Improving a minibinder against a bacterial YopX domain protein

The target is a bacterial YopX protein domain-containing protein.

Target sequence: MTKMFSYKKQDGTIVSIPQDILYDVSILDKPRIWVDFNTPFDDMYFLSRLDIIKDSEGNEIELKENMEVSVFDYDLDENDNPDHLLADGIAILNHTGISTHVKWLIKVLPNKKYGRFYWVSDTKK

Starting binder sequence: GPAIFEIDYKRGGEPVRQRVSKDSLEEFRELLAEFSGEDLLALAVFIKRFLRSSAAMDIVTNNELQSMSNEELAELLVEAVEESQ

All structures and effects on binding described here come from calculation, not experiment.

Trial 1 changes binder Lys10 to Glu, Ala42 to Ser and Val45 to Ile, and predicted binding is improved. In the binder's second helix, Ser42 keeps alanine's contact with target Gln19 and adds a hydrogen bond to it. Ile45 meets target Leu22, Trp34 and Tyr74 as valine does, but its extra carbon may fill this hydrophobic patch better. Position 10 stays against target Met1. No single substitution can be credited, and all three are carried forward.

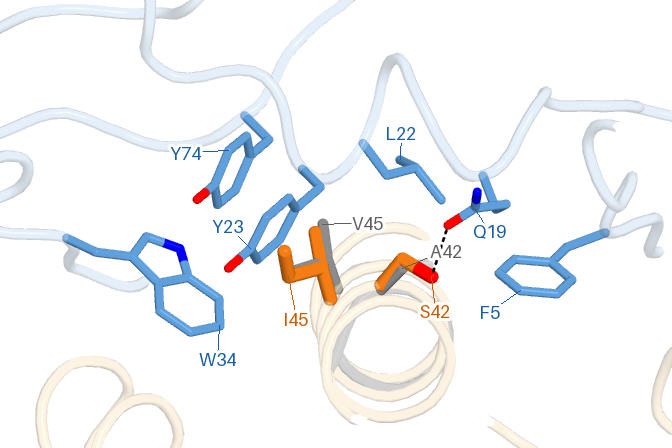
Val45 to Ile and Ala42 to Ser near target Gln19, Leu22, Trp34 and Tyr74, with old side chains gray, new ones orange and target residues blue. Each close-up shows one of several predicted models, with close polar atoms joined by dashes; the text counts only contacts that most of the models share.

Trial 2, binder Asp39 to Glu with Gln66 to Glu, is favored by the calculation. Glu39 preserves the salt bridge to target Lys3 and also lies against target Gln19, plausibly because it is longer. Position 66 rests on target Trp34 before and after. Both substitutions are kept.

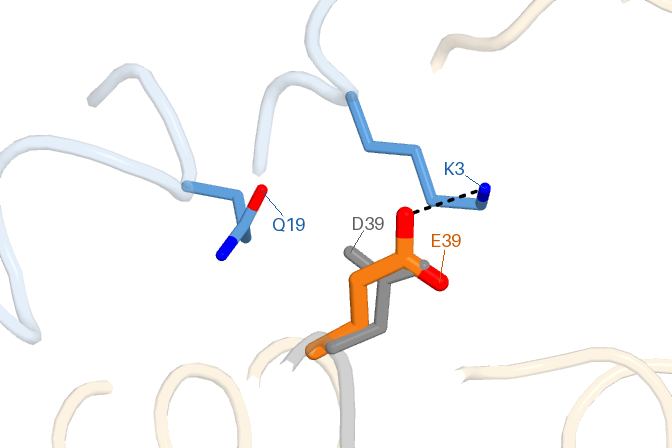
Asp39 to Glu beside target Lys3 and Gln19.

In trial 3, binder Phe50 to Tyr and Met57 to Leu improve predicted binding. Tyr50 retains target Tyr7 and Val15 but gives up Ile17 and Leu76, while position 57 has no lasting target contact in either form. Elsewhere, binder Arg49 settles against target Leu76, and binder Glu66 gains a hydrogen bond to target Tyr23. These adjustments may outweigh the lost packing. The pair joins the best design so far.

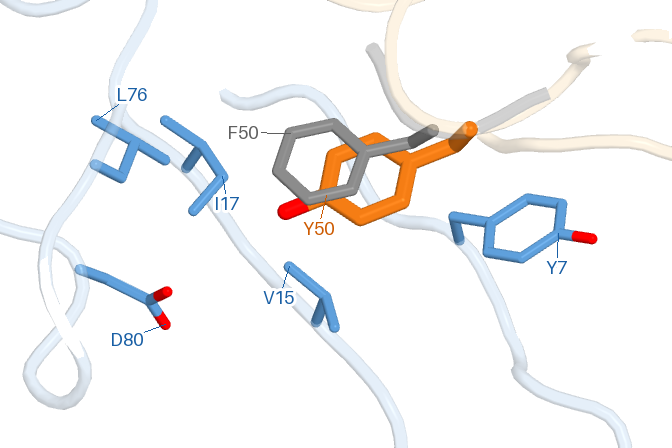
Phe50 to Tyr among target Tyr7, Val15, Ile17 and Leu76.

Trial 4 combines binder Tyr50 to Phe with Ile59 to Glu, and predicted binding is reduced. Phe50 trades target Val15 for Ile17 and Leu76, and the contacts just gained by binder Arg49 and Glu66 disappear, which may explain the decline. Position 59 keeps its hydrogen bond to target His101, made through the backbone. Neither substitution is kept.

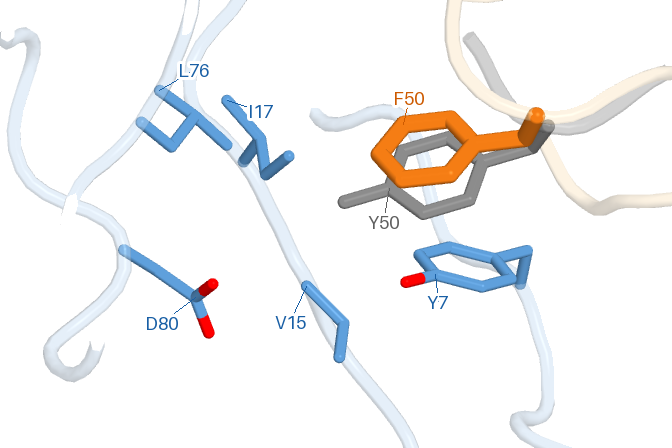
Tyr50 to Phe among target Tyr7, Val15, Ile17 and Leu76.

Trial 5 makes binder Ile45 to Gly, Tyr50 to Phe and Ile59 to Glu, a set strongly disfavored by the calculation. Gly45 forms a backbone hydrogen bond to target Tyr23 but cannot replace isoleucine's packing against target Leu22, Tyr23, Trp34 and Tyr74. Only the glycine distinguishes this variant from trial 4, so the larger drop probably reflects the vacated patch, and perhaps a less stable helix. The set is discarded.

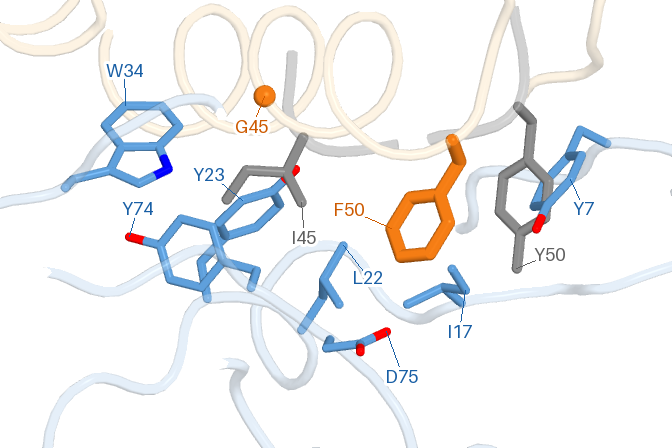
Tyr50 to Phe and Ile45 to Gly with target Tyr7, Leu22, Tyr23, Trp34 and Tyr74.

With binder Thr61 to Val and Glu66 to Gln, trial 6 reduces predicted binding. Valine, similar to threonine in size but without its hydroxyl, keeps target Val102 while leaving target Leu47 and Ser48 for target Arg49. Gln66 stays on target Trp34 but lacks the hydrogen bond to Tyr23. Either loss could matter, and the best design so far stands.

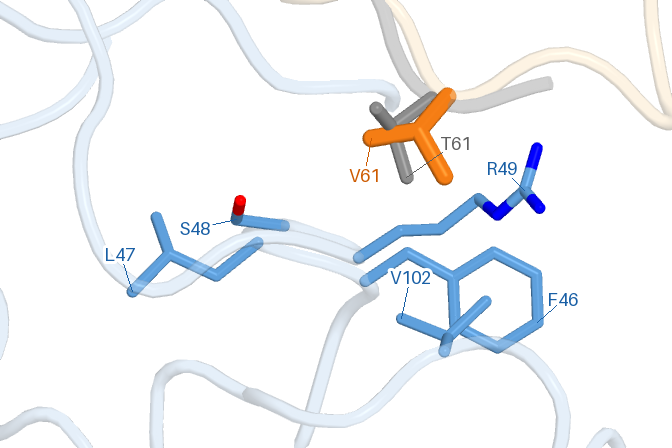
Thr61 to Val near target Leu47, Ser48, Arg49 and Val102.

Trial 7 introduces binder Phe35 to Gly, Asn63 to Ala and Asn70 to Asp, and predicted binding is greatly reduced. The variant cannot be placed reliably on the target, so only the old contacts offer clues. Phe35 covers target Lys3 and Phe5, while Asn63 touches target Ile53 and hydrogen bonds to the backbone of Lys54. Smaller residues would presumably forfeit these interactions. Binder Asn70 has no persistent contact to lose. All three are dropped.

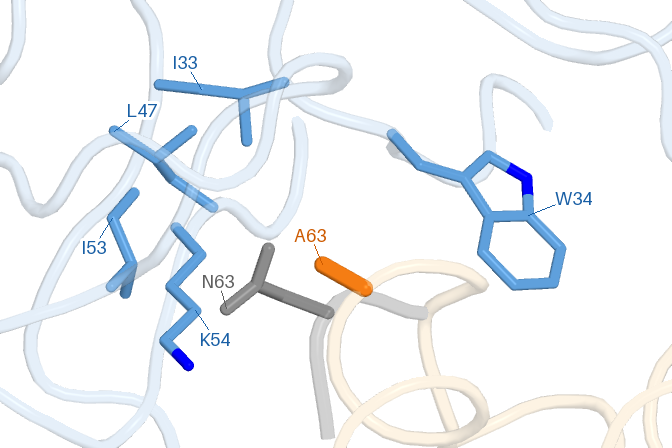
Asn63 to Ala, laid onto the earlier design's pose, near target Ile53 and Lys54.

Binder Tyr9 to Lys and Asn63 to Ile, in trial 8, are heavily disfavored and left behind. Again no trustworthy complex emerges. Tyr9 lies against target Lys3, where another lysine could be repelled, and an isoleucine side chain cannot reproduce asparagine's hydrogen bond to the backbone of target Lys54.

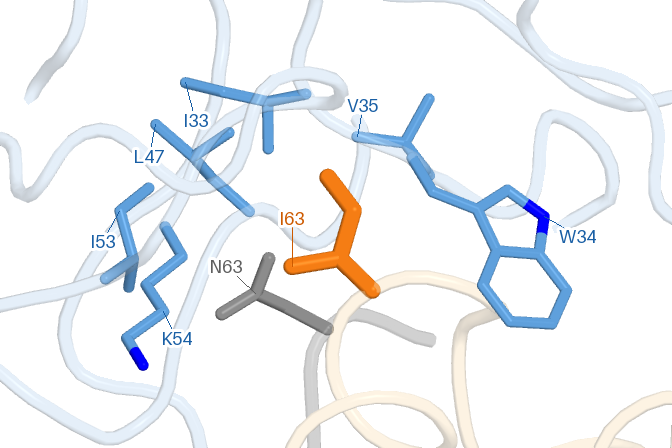
Asn63 to Ile, laid onto the earlier design's pose, near target Trp34, Ile53 and Lys54.

Trial 9 pairs binder Asp58 to Thr with Thr61 to Val, and the calculation disfavors it. Thr58 removes a negative charge near target Asp36, which looks helpful, but only grazes the surface. Val61 exchanges target Ser48 for Phe46, and the hydrogen bonds from binder Asn63 and Glu66 are lost. The pair is dropped. Both Val61 variants lose target Ser48, suggesting that threonine suits this loop, although neither isolates it.

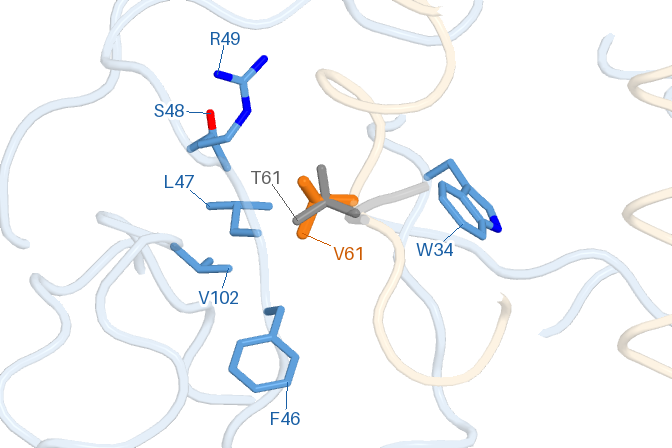
Thr61 to Val near target Phe46, Leu47, Ser48 and Val102.

For trial 10, binder Tyr50 to Phe and Ser67 to Glu, predicted binding is reduced. Position 67 goes from no steady contact to merely brushing target Lys54. Phe50 shifts as in trial 4, and once more binder Arg49 leaves target Leu76 and binder Glu66 loses target Tyr23. The repetition suggests a preference for Tyr50, and the best design so far is retained.

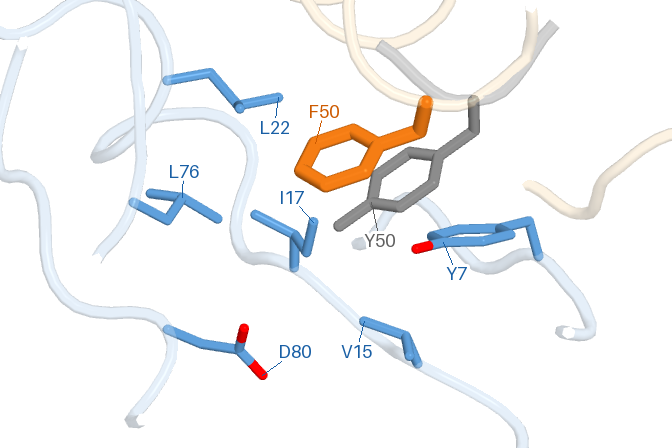
Tyr50 to Phe with target Tyr7, Val15, Ile17, Leu22 and Leu76.

Trial 11 changes binder Phe5 to Gln, Asp8 to Tyr and Leu51 to Asn, and is strongly disfavored. Its binding arrangement is uncertain. Beforehand, Asp8 pairs backbone to backbone with target Met4, Leu51 leans on target Tyr7, and binder Phe5 hardly reaches the target. Replacing two hydrophobic residues with polar ones might disturb the binder's fold as well as the interface. None is adopted.

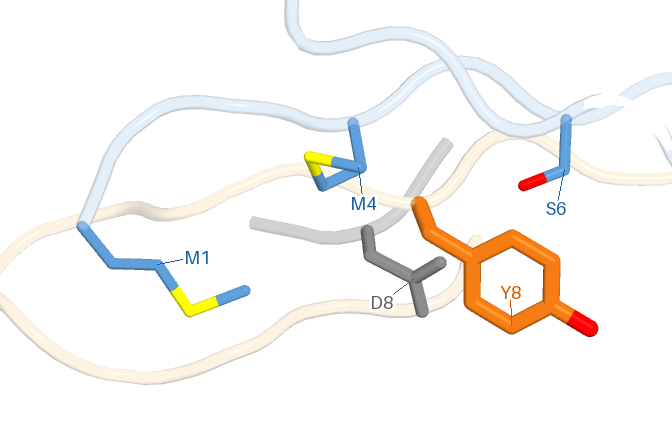
Asp8 to Tyr, laid onto the earlier design's pose, beside target Met1, Met4 and Ser6.

In trial 12, binder Ile45 to Val, Tyr50 to Phe and Asn62 to Phe sharply reduce predicted binding. Val45 holds target Trp34 and Tyr74 but no longer reaches Leu22 or Tyr23, and Phe50 again leaves target Val15. Phe62 still touches target Trp34, Val35 and Asp36, but has no amide to hydrogen bond with the Val35 backbone. The losses may add up, and the variant is set aside.

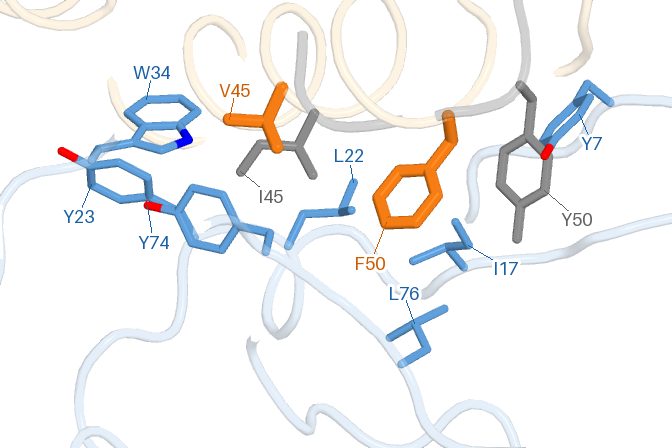
Tyr50 to Phe and Ile45 to Val with target Tyr7, Leu22, Tyr23, Trp34 and Tyr74.

Trial 13, binder Phe46 to Asp with Leu65 to Lys, is strongly disfavored by the calculation and is not kept. No dependable pose is found. Phe46 normally nestles among target Phe5, Ser6, Tyr7 and Leu22, and Leu65 sits against target Trp34. Burying charges on these largely nonpolar surfaces is likely to be costly, because they must shed water with little in return.

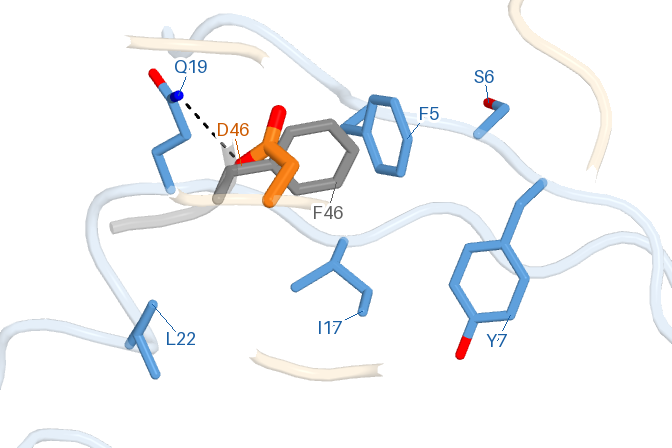
Phe46 to Asp among target Phe5, Ser6, Tyr7 and Leu22.

Trial 14 makes binder Arg52 to Val and Val60 to Thr, leaving predicted binding essentially unchanged. Position 52 has no regular partner either way, and position 60 loses only a glancing contact with target Arg49. These loop side chains appear to contribute little to the interface. The best design so far stays as it is.

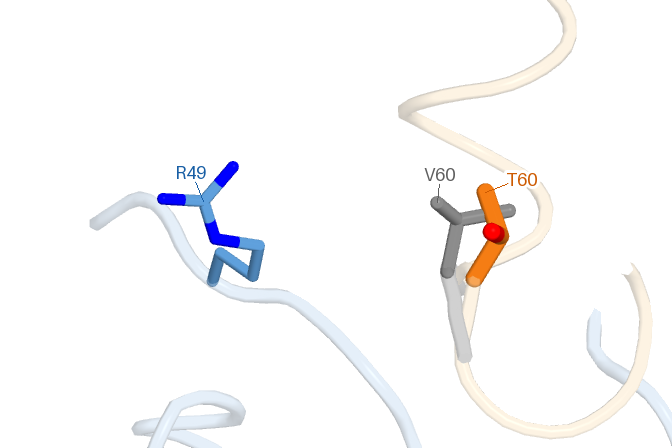
Val60 to Thr near target Arg49.

Binder Ile45 to Gly and Asn62 to Tyr make up trial 15, where predicted binding is greatly reduced. Glycine only skims target Leu22 and Trp34, in the patch that isoleucine fills. Tyr62 keeps asparagine's neighbors but loses the hydrogen bond to the backbone of target Val35. Both losses plausibly contribute, and the pair is rejected.

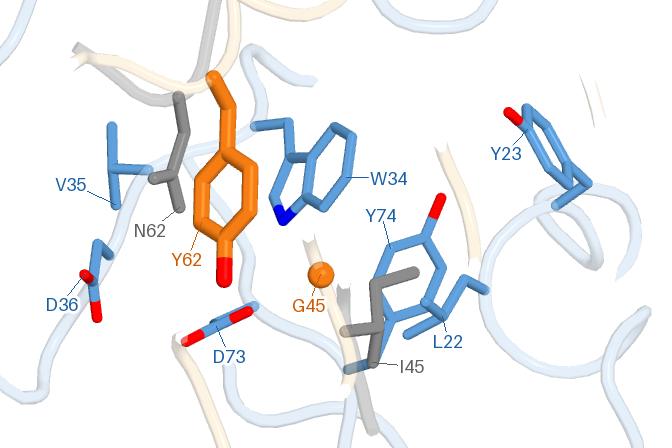
Asn62 to Tyr and Ile45 to Gly with target Leu22, Trp34, Val35 and Asp36.

Trial 16 brings binder Glu6 to Val, Glu10 to Leu and Leu43 to Phe, which the calculation strongly disfavors. The three positions keep their respective contacts with target Ser6, Met1 and Phe5. Binder Ser42 loses target Leu22 and binder Glu66 its bond to target Tyr23, but the contacts do not readily explain so large a drop. Nothing is carried forward.

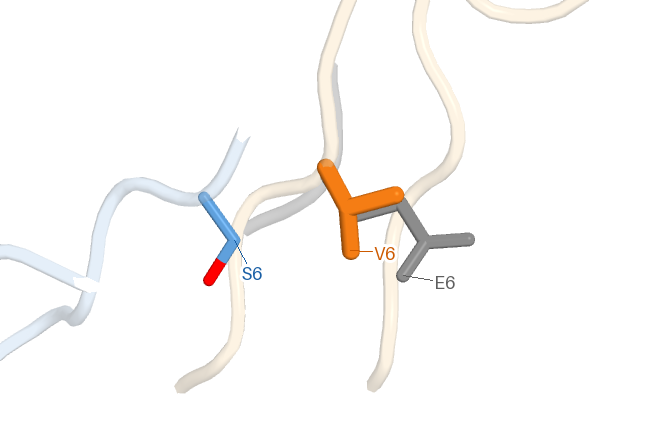
Glu6 to Val beside target Ser6.

Trial 17 changes binder Leu51 to Ala and Asn62 to Tyr, and predicted binding is much reduced. Ala51 still touches target Tyr7, whereas Tyr62 keeps only target Trp34, losing Asp36 and the bond to Val35. The pair is discarded. Every variant with an aromatic residue at binder position 62 loses that bond and fares much worse, which suggests it matters, though other substitutions are always present.

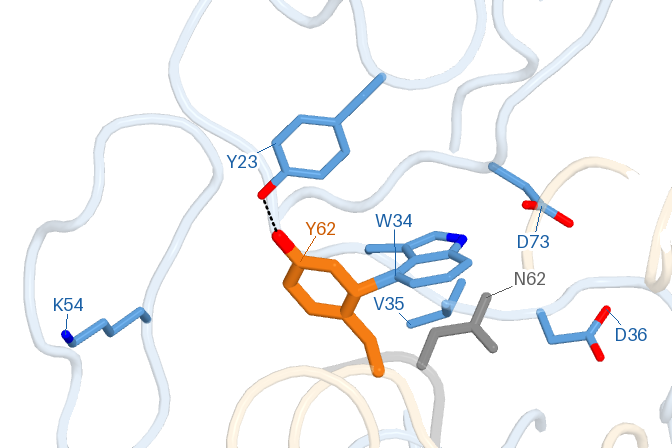
Asn62 to Tyr near target Trp34, Val35 and Asp36.

The best design overall is that of trial 3, carrying Lys10 to Glu, Asp39 to Glu, Ala42 to Ser, Val45 to Ile, Phe50 to Tyr, Met57 to Leu and Gln66 to Glu. Its predicted binding is greatly improved over the start, and its interface is modelled with confidence.

Final binder sequence: GPAIFEIDYERGGEPVRQRVSKDSLEEFRELLAEFSGEELLSLAIFIKRYLRSSAALDIVTNNELESMSNEELAELLVEAVEESQ

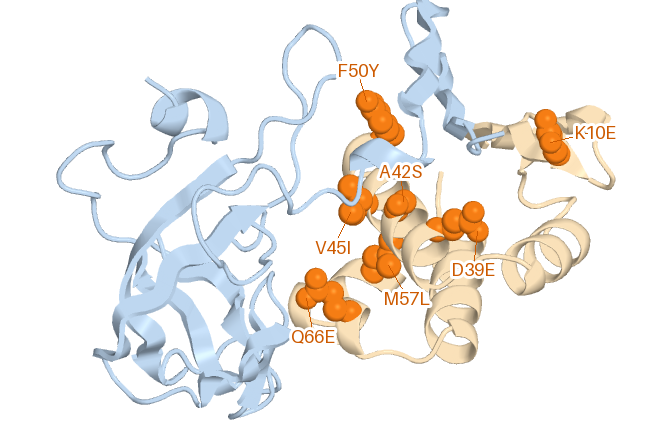
The whole final complex, with the target pale blue, the binder pale orange and side chains that differ from the start as orange spheres.

Against this target, the predictions favor a binder whose first strand pairs with target Ser6 and Met4 through the backbone of positions 6 and 8, and whose second helix supplies hydrophobic bulk. Binder Ile45 and Phe46 cover the surface formed by target Phe5, Tyr7, Leu22, Trp34 and Tyr74, supported by binder Phe35 and Leu65. Tyrosine appears preferable to phenylalanine at binder position 50.

Around this core, the favored binder side chains are polar: Glu39 for target Lys3, Ser42 for target Gln19, Thr61 beside target Ser48, Glu66 for target Tyr23, and Asn62 and Asn63 for the target backbone at Val35 and Lys54. Because the substitutions come in groups, these individual preferences remain inferences. The predictions argue against glycine at packing positions, charges on the hydrophobic surface, and nonpolar or aromatic replacements for the hydrogen-bonding asparagines.